Student: The target is 1-aminocyclopropane-1-carboxylate deaminase from Burkholderia, possibly just one domain of it.

Target sequence: MPSCDETAAARWWQPPSSPTLVCIVGDDTLPAACCGALANRLAGVPQVALLSCAEPARLHALWLDARERMPAEAAQVERALGRLSRDVRLLLWSQQPASLDWVGGVHGHQTFVVRHCPLTCDETELRRAADAALTLLRSAMRLRIDAEY

Starting minibinder: HREKLREVMEIIRAAIEAYRRMGSAGHAATRREYKELARRMFDEADEVEEIKEEYREQGSSPEAYREIDRFDDAYFAFLQVTHQLQQALAARH

Predicted complex (target, then binder):
Amino acid sequence: MPSCDETAAARWWQPPSSPTLVCIVGDDTLPAACCGALANRLAGVPQVALLSCAEPARLHALWLDARERMPAEAAQVERALGRLSRDVRLLLWSQQPASLDWVGGVHGHQTFVVRHCPLTCDETELRRAADAALTLLRSAMRLRIDAEY
Amino acid sequence: HREKLREVMEIIRAAIEAYRRMGSAGHAATRREYKELARRMFDEADEVEEIKEEYREQGSSPEAYREIDRFDDAYFAFLQVTHQLQQALAARH
Repeated sequence: MPSCDETAAARWWQPPSSPTLVCIVGDDTLPAACCGALANRLAGVPQVALLSCAEPARLHALWLDARERMPAEAAQVERALGRLSRDVRLLLWSQQPASLDWVGGVHGHQTFVVRHCPLTCDETELRRAADAALTLLRSAMRLRIDAEY
Repeated sequence: HREKLREVMEIIRAAIEAYRRMGSAGHAATRREYKELARRMFDEADEVEEIKEEYREQGSSPEAYREIDRFDDAYFAFLQVTHQLQQALAARH
């Protein structure tokens, strides 16, 4: 088996860029097609990034137990989150979002949760996730506009 | 519901056109106008979220979902304009 865990532990479906203010963090509890379908829906919205994290509970344990050097898989997640400006908000999209709660503590990003976690990737669930990200984005953009003066 | 969605889509289209006019004029006075336009558009999008939730709860028709998709298309176009606005404001700093 190829040892490609660094690409499997963290994957960008829509990478961040300078306007990014929201990053959706999905995991492997979602049906396999979910992240790709959501990325397609949000392709025209660079203000929203989409990251998936494999086995978040296991990675959490590895991250906590690092004594001298962070394991490669946890380092992938740390590096991915490190691409995000500190004011980026994380939106957890998972059937078990508590397993992802730790990602906000890696670099100090505020976290939020998609209220309805899908068992399927139907259009209703994709719309709910996209709408949650856009609502969070509007909140972040209002604060940014106000803070500039 | 349908009337409100149409109304917001027209507001979005007018906002995009206003941005283009402001960009061609290229002036510091446009910074406040850009911010006010963005705030208005965010307020309108929040109102539409209530409409979208009502459509989901009612088990709406394919026709209603096509209307939502048209609104989303217009709104995504506005988000592209908002990105350009943010870049224009930063460049004038």

All structures and binding effects here come from computation, not measurement.

How does the binder mutation Glu49→Lys compare with the starting design?

Tutor: It probably underperforms by a wide margin. Glu49, in binder helix 2, lies against target Asp131, so lysine might seem a better match, yet no reliable complex is predicted. Repulsion from nearby target Arg138 is one possible cause.

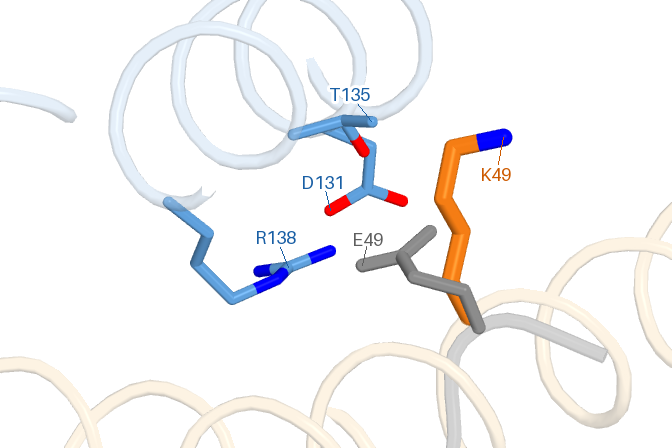
Glu49→Lys, with the old side chain gray, the new one orange, and target Asp131, Thr135 and Arg138 blue. In every panel, a dashed line is a polar contact in that particular model; the discussion ignores those that don't recur across predictions.

Student: Can Glu49→Asn + Phe76→Ala out-bind the starting design?

Tutor: No, it is predicted to fall short. Asn49 hydrogen-bonds to target Thr135, but alanine in helix 3 gives up Phe76's hydrophobic contact with target Val45 and Leu134. Either mutation could be responsible.

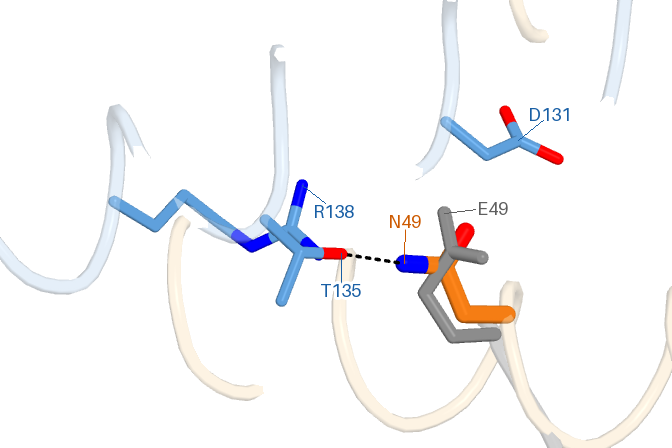
Glu49→Asn beside target Asp131, Thr135 and Arg138.

Student: Would you expect Arg39→His to destabilise the complex?

Tutor: No, the complex is likely stabilised. In helix 2, arginine's salt bridge to target Asp146 becomes a hydrogen bond, and histidine also rests against target Arg142. A mostly neutral ring plausibly suits that positive neighbour better. This becomes the current lead.

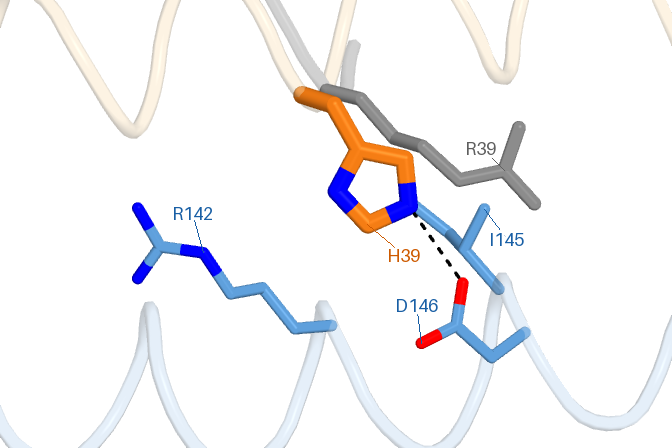
Arg39→His with target Arg142, Ile145 and Asp146.

Student: Does binding survive Phe42→His intact?

Tutor: No, predicted binding weakens sharply, leaving no dependable pose. Phe42, in helix 2, nestles among target Arg138, Met141, Arg142 and Ile145. Smaller, polar histidine presumably covers their greasy portions poorly.

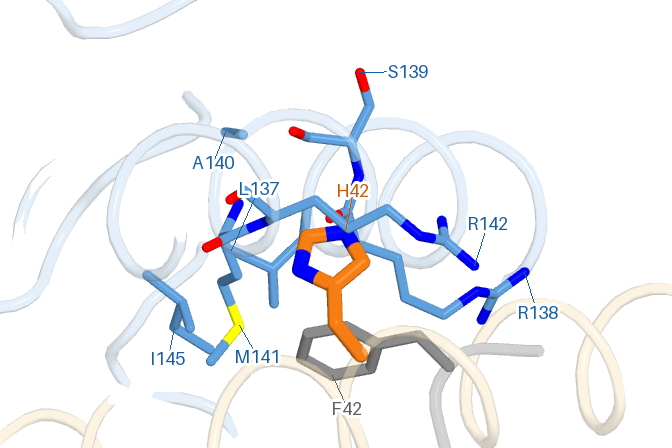
Phe42→His, overlaid on the earlier design's pose, near target Arg138, Met141, Arg142 and Ile145.

Student: How does Phe42→Ala + Glu49→Leu compare with the current lead?

Tutor: It probably does far worse. Again the binder finds no convincing placement. Alanine removes the ring at 42 and leucine the acid at 49; both positions have already proved sensitive alone, so the blame cannot be divided.

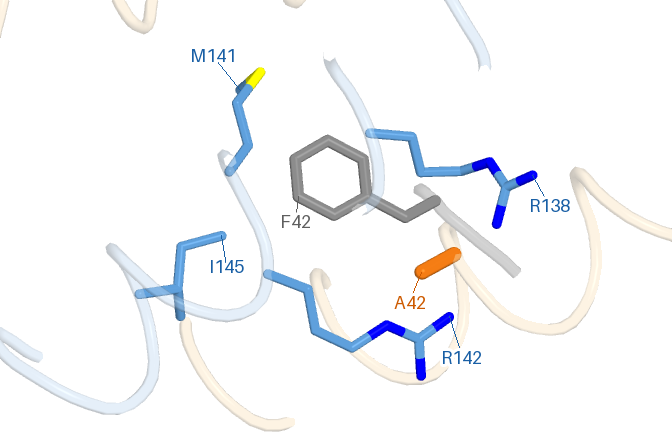
Phe42→Ala amid target Arg138, Met141, Arg142 and Ile145.

Student: Can Arg31→Phe out-bind the current lead?

Tutor: No, it falls far short in the prediction. Both side chains reach from helix 2 to target Tyr149. Elsewhere, binder Asp46 loses its salt bridge to target Arg142, but the contacts don't really explain so large a drop.

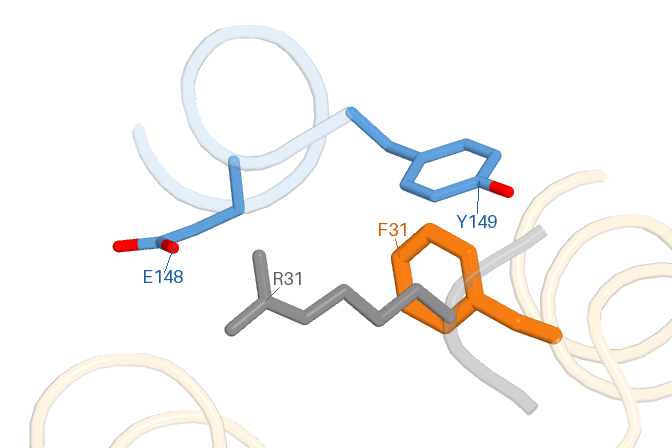
Arg31→Phe near target Glu148 and Tyr149.

Student: Would Ala38→Thr + Arg56→Tyr destabilise the complex?

Tutor: No, it is likely stabilised. Both sit in helix 2. Thr38 packs against target Ile145, which alanine only grazed. Arg56 paired with target Asp131 but crowded positive Arg128; tyrosine hydrogen-bonds to Asp131 and lies along target Thr124, Arg127 and Arg128. Broader packing with less repulsion may explain the gain, and both mutations join the current lead.

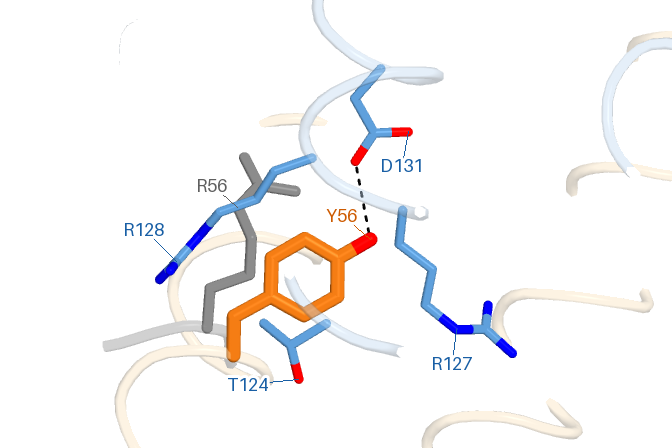
Arg56→Tyr with target Thr124, Arg127, Arg128 and Asp131.

Student: Does binding survive Glu53→Asp + Tyr65→Phe?

Tutor: Yes, it is predicted to stay intact. Shorter Asp53, in helix 2, loses the salt bridge to target Arg128. In helix 3, Phe65 still meets target Arg127, but drops tyrosine's contact with Glu123 and hydrogen bond to Thr124. Those links seem dispensable, but a tie leaves the current lead unchanged.

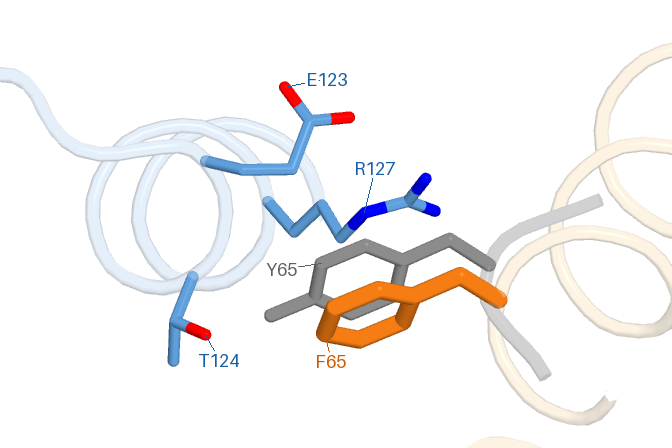
Tyr65→Phe beside target Glu123, Thr124 and Arg127.

Student: How does Asp69→Met + Phe76→Ala affect the binder?

Tutor: It probably underperforms the current lead badly. Methionine cannot replace Asp69's salt bridge to target Arg127, and Ala76 only brushes target Gly44 and Val45. Helix 3 thus loses a charged and a hydrophobic contact together.

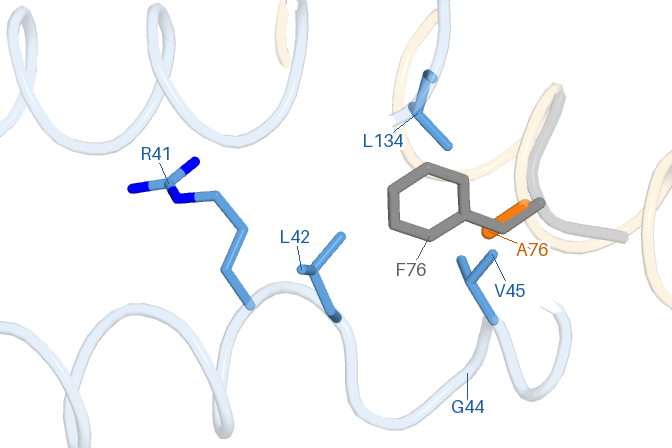
Phe76→Ala facing target Val45, Leu134 and their neighbours.

Student: Can Phe42→Tyr + His83→Trp out-bind the current lead?

Tutor: No, the prediction is a tie. Tyr42 preserves phenylalanine's contacts, suggesting that a six-membered aromatic ring is what counts there. In helix 3, Trp83 adds target Ser18 to histidine's contact with Pro19, without evident benefit.

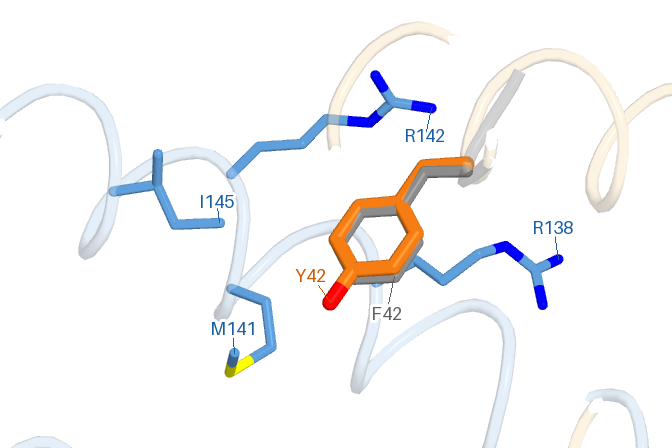
Phe42→Tyr among target Arg138, Met141, Arg142 and Ile145.

Student: Would you expect Arg31→Glu + Asp43→Ser to destabilise the complex?

Tutor: No, stability likely stays about the same. Glu31 lets go of target Tyr149, and Ser43, also in helix 2, gives up the salt bridge to target Arg142. Neither contact appears essential, so the earlier Phe31 result probably wasn't simply about losing arginine.

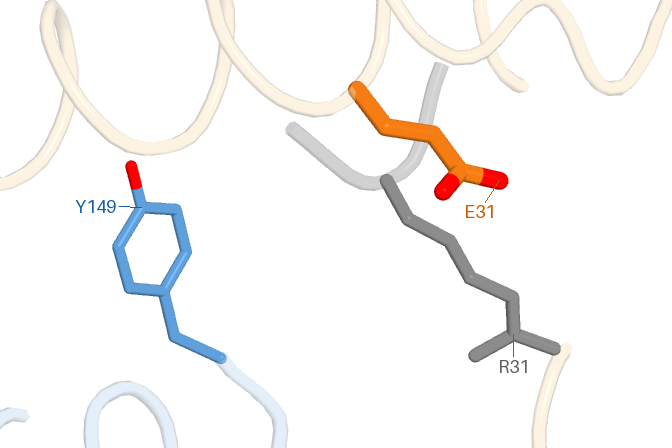
Arg31→Glu near target Tyr149.

Student: Does binding survive Phe76→Leu + Gln87→Lys?

Tutor: Yes, essentially intact in the model. Leucine still reaches target Val45 and Leu134, so this patch apparently accepts a non-aromatic hydrophobe. Further along helix 3, Gln87 only skimmed target Ser18, and lysine makes no lasting contact.

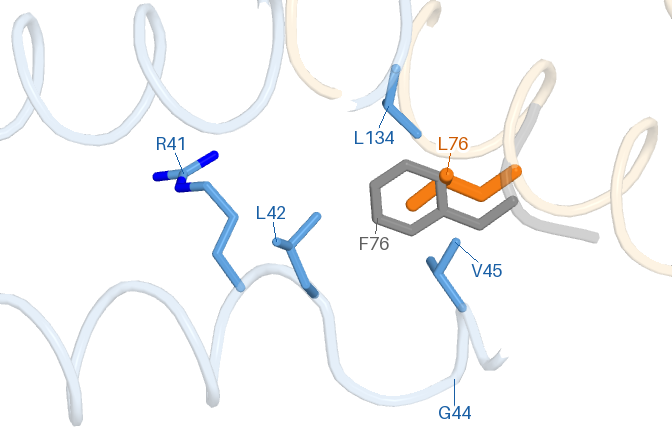
Phe76→Leu facing target Val45, Leu134 and their neighbours.

Student: How does Lys52→Leu + Tyr75→Trp compare with the current lead?

Tutor: It probably underperforms. Leucine in helix 2 forfeits Lys52's salt bridge to target Asp131, while Trp75 in helix 3 keeps tyrosine's contacts with target Leu134 and Arg138. The lost charge pair is a natural suspect, though tryptophan's bulk could also matter.

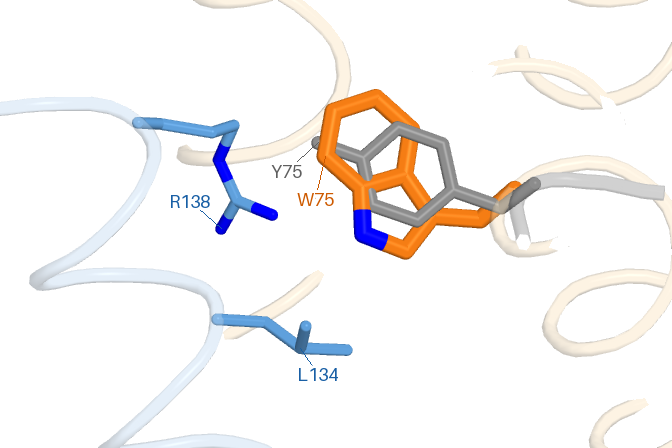
Tyr75→Trp against target Leu134 and Arg138.

Student: Can Asp43→Glu out-bind the current lead?

Tutor: No, it is expected to tie. The longer acid hardly reaches target Arg142 and the salt bridge disappears, again suggesting that this pairing adds little.

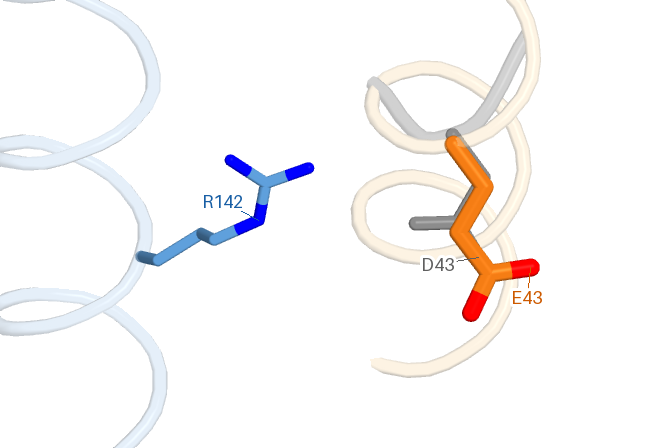
Asp43→Glu beside target Arg142.

Student: Would Glu49→Ser + Asp69→Leu destabilise the complex?

Tutor: Yes, likely severely. Ser49 hydrogen-bonds to target Thr135 and Arg138, but lacks the salt bridge that Glu49 makes to Arg138 in the current lead. Leu69 contacts target Arg127 without balancing its charge. Neutral contacts seem poor substitutes for at least one of these acids.

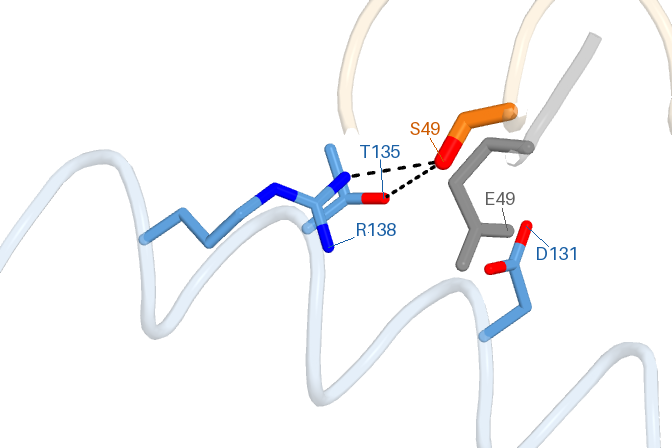
Glu49→Ser with target Asp131, Thr135 and Arg138.

Student: Does binding survive Arg31→Ala + Phe76→Met?

Tutor: Yes, predicted binding holds about level. Ala31 still touches target Tyr149, and Met76 keeps target Val45 while losing Leu134. Like leucine, methionine may supply enough hydrophobic bulk.

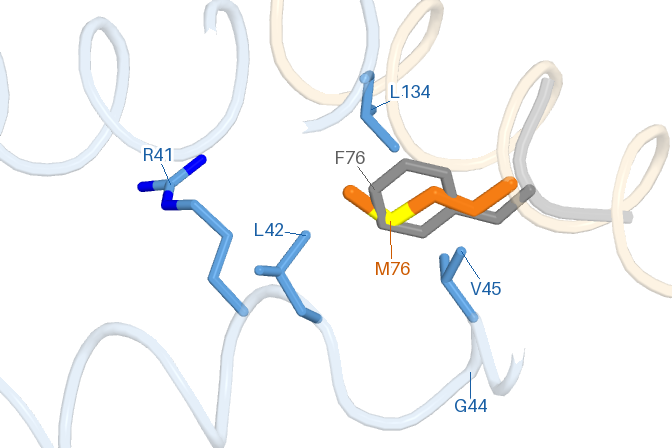
Phe76→Met facing target Val45, Leu134 and their neighbours.

Student: How does Tyr56→Gln affect the binder?

Tutor: It probably underperforms the current lead. Glutamine merely grazes target Arg128, losing the ring's broad packing and its hydrogen bond to target Asp131. Since glutamine is also neutral, tyrosine evidently offers more than an absence of positive charge.

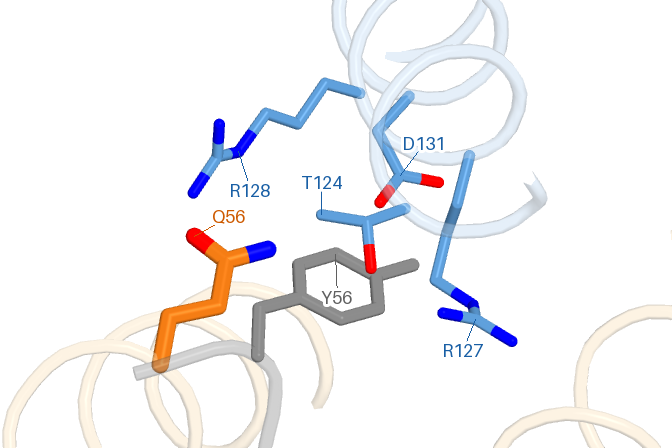
Tyr56→Gln near target Thr124, Arg127, Arg128 and Asp131.

Student: Can Asp46→Ala + Glu53→Gln out-bind the current lead?

Tutor: Yes, it is predicted to, and both helix 2 mutations are kept. Ala46 abandons salt bridges to target Arg138 and Arg142, while Gln53 turns the one to target Arg128 into a hydrogen bond. Binder His39 gains a hydrogen bond to Arg142. Perhaps the acids cost more to strip of water than they repaid, but the contacts don't settle why this helps or which mutation matters.

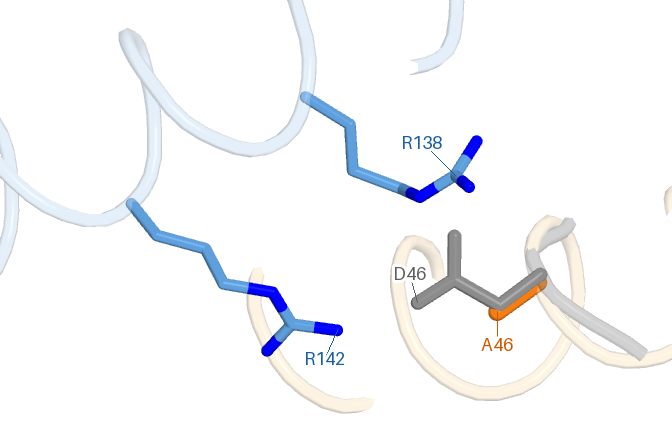
Asp46→Ala beside target Arg138 and Arg142.

Student: Which design is best overall?

Tutor: The one from that step, combining Ala38→Thr + Arg39→His + Asp46→Ala + Glu53→Gln + Arg56→Tyr. It is predicted to bind far better than the start, with a confidently modelled interface.

Its sequence: HREKLREVMEIIRAAIEAYRRMGSAGHAATRREYKELTHRMFDEAAEVEEIKQEYYEQGSSPEAYREIDRFDDAYFAFLQVTHQLQQALAARH

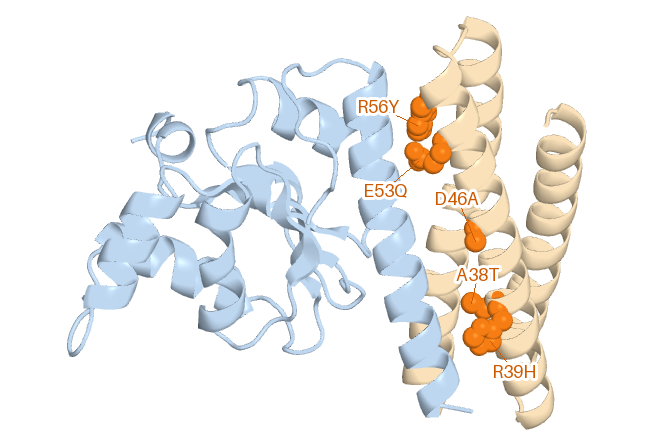
The final complex, with the target pale blue, the binder pale orange and side chains that differ from the start as orange spheres.

Student: What does this target want from a binder?

Tutor: The predictions favor rings laid along the target's arginines: phenylalanine or tyrosine at binder position 42, against Arg138, Met141 and Arg142, and tyrosine at 56, against Arg127 and Arg128. They also favor histidine at 39, by target Arg142 and Asp146, and a sizeable hydrophobe at 76, by target Val45. Thr38, Ala46 and Gln53 belong to improved designs, though none was tested alone.

Charges matter selectively. The predictions favor keeping binder Glu49 and, on evidence from paired mutations only, Lys52 by target Asp131 and Asp69 by target Arg127. Salt bridges from binder positions 43, 46 and 53 look expendable. They disfavor lysine at 49, histidine at 42, phenylalanine at 31, glutamine at 56 and probably alanine at 42 or 76.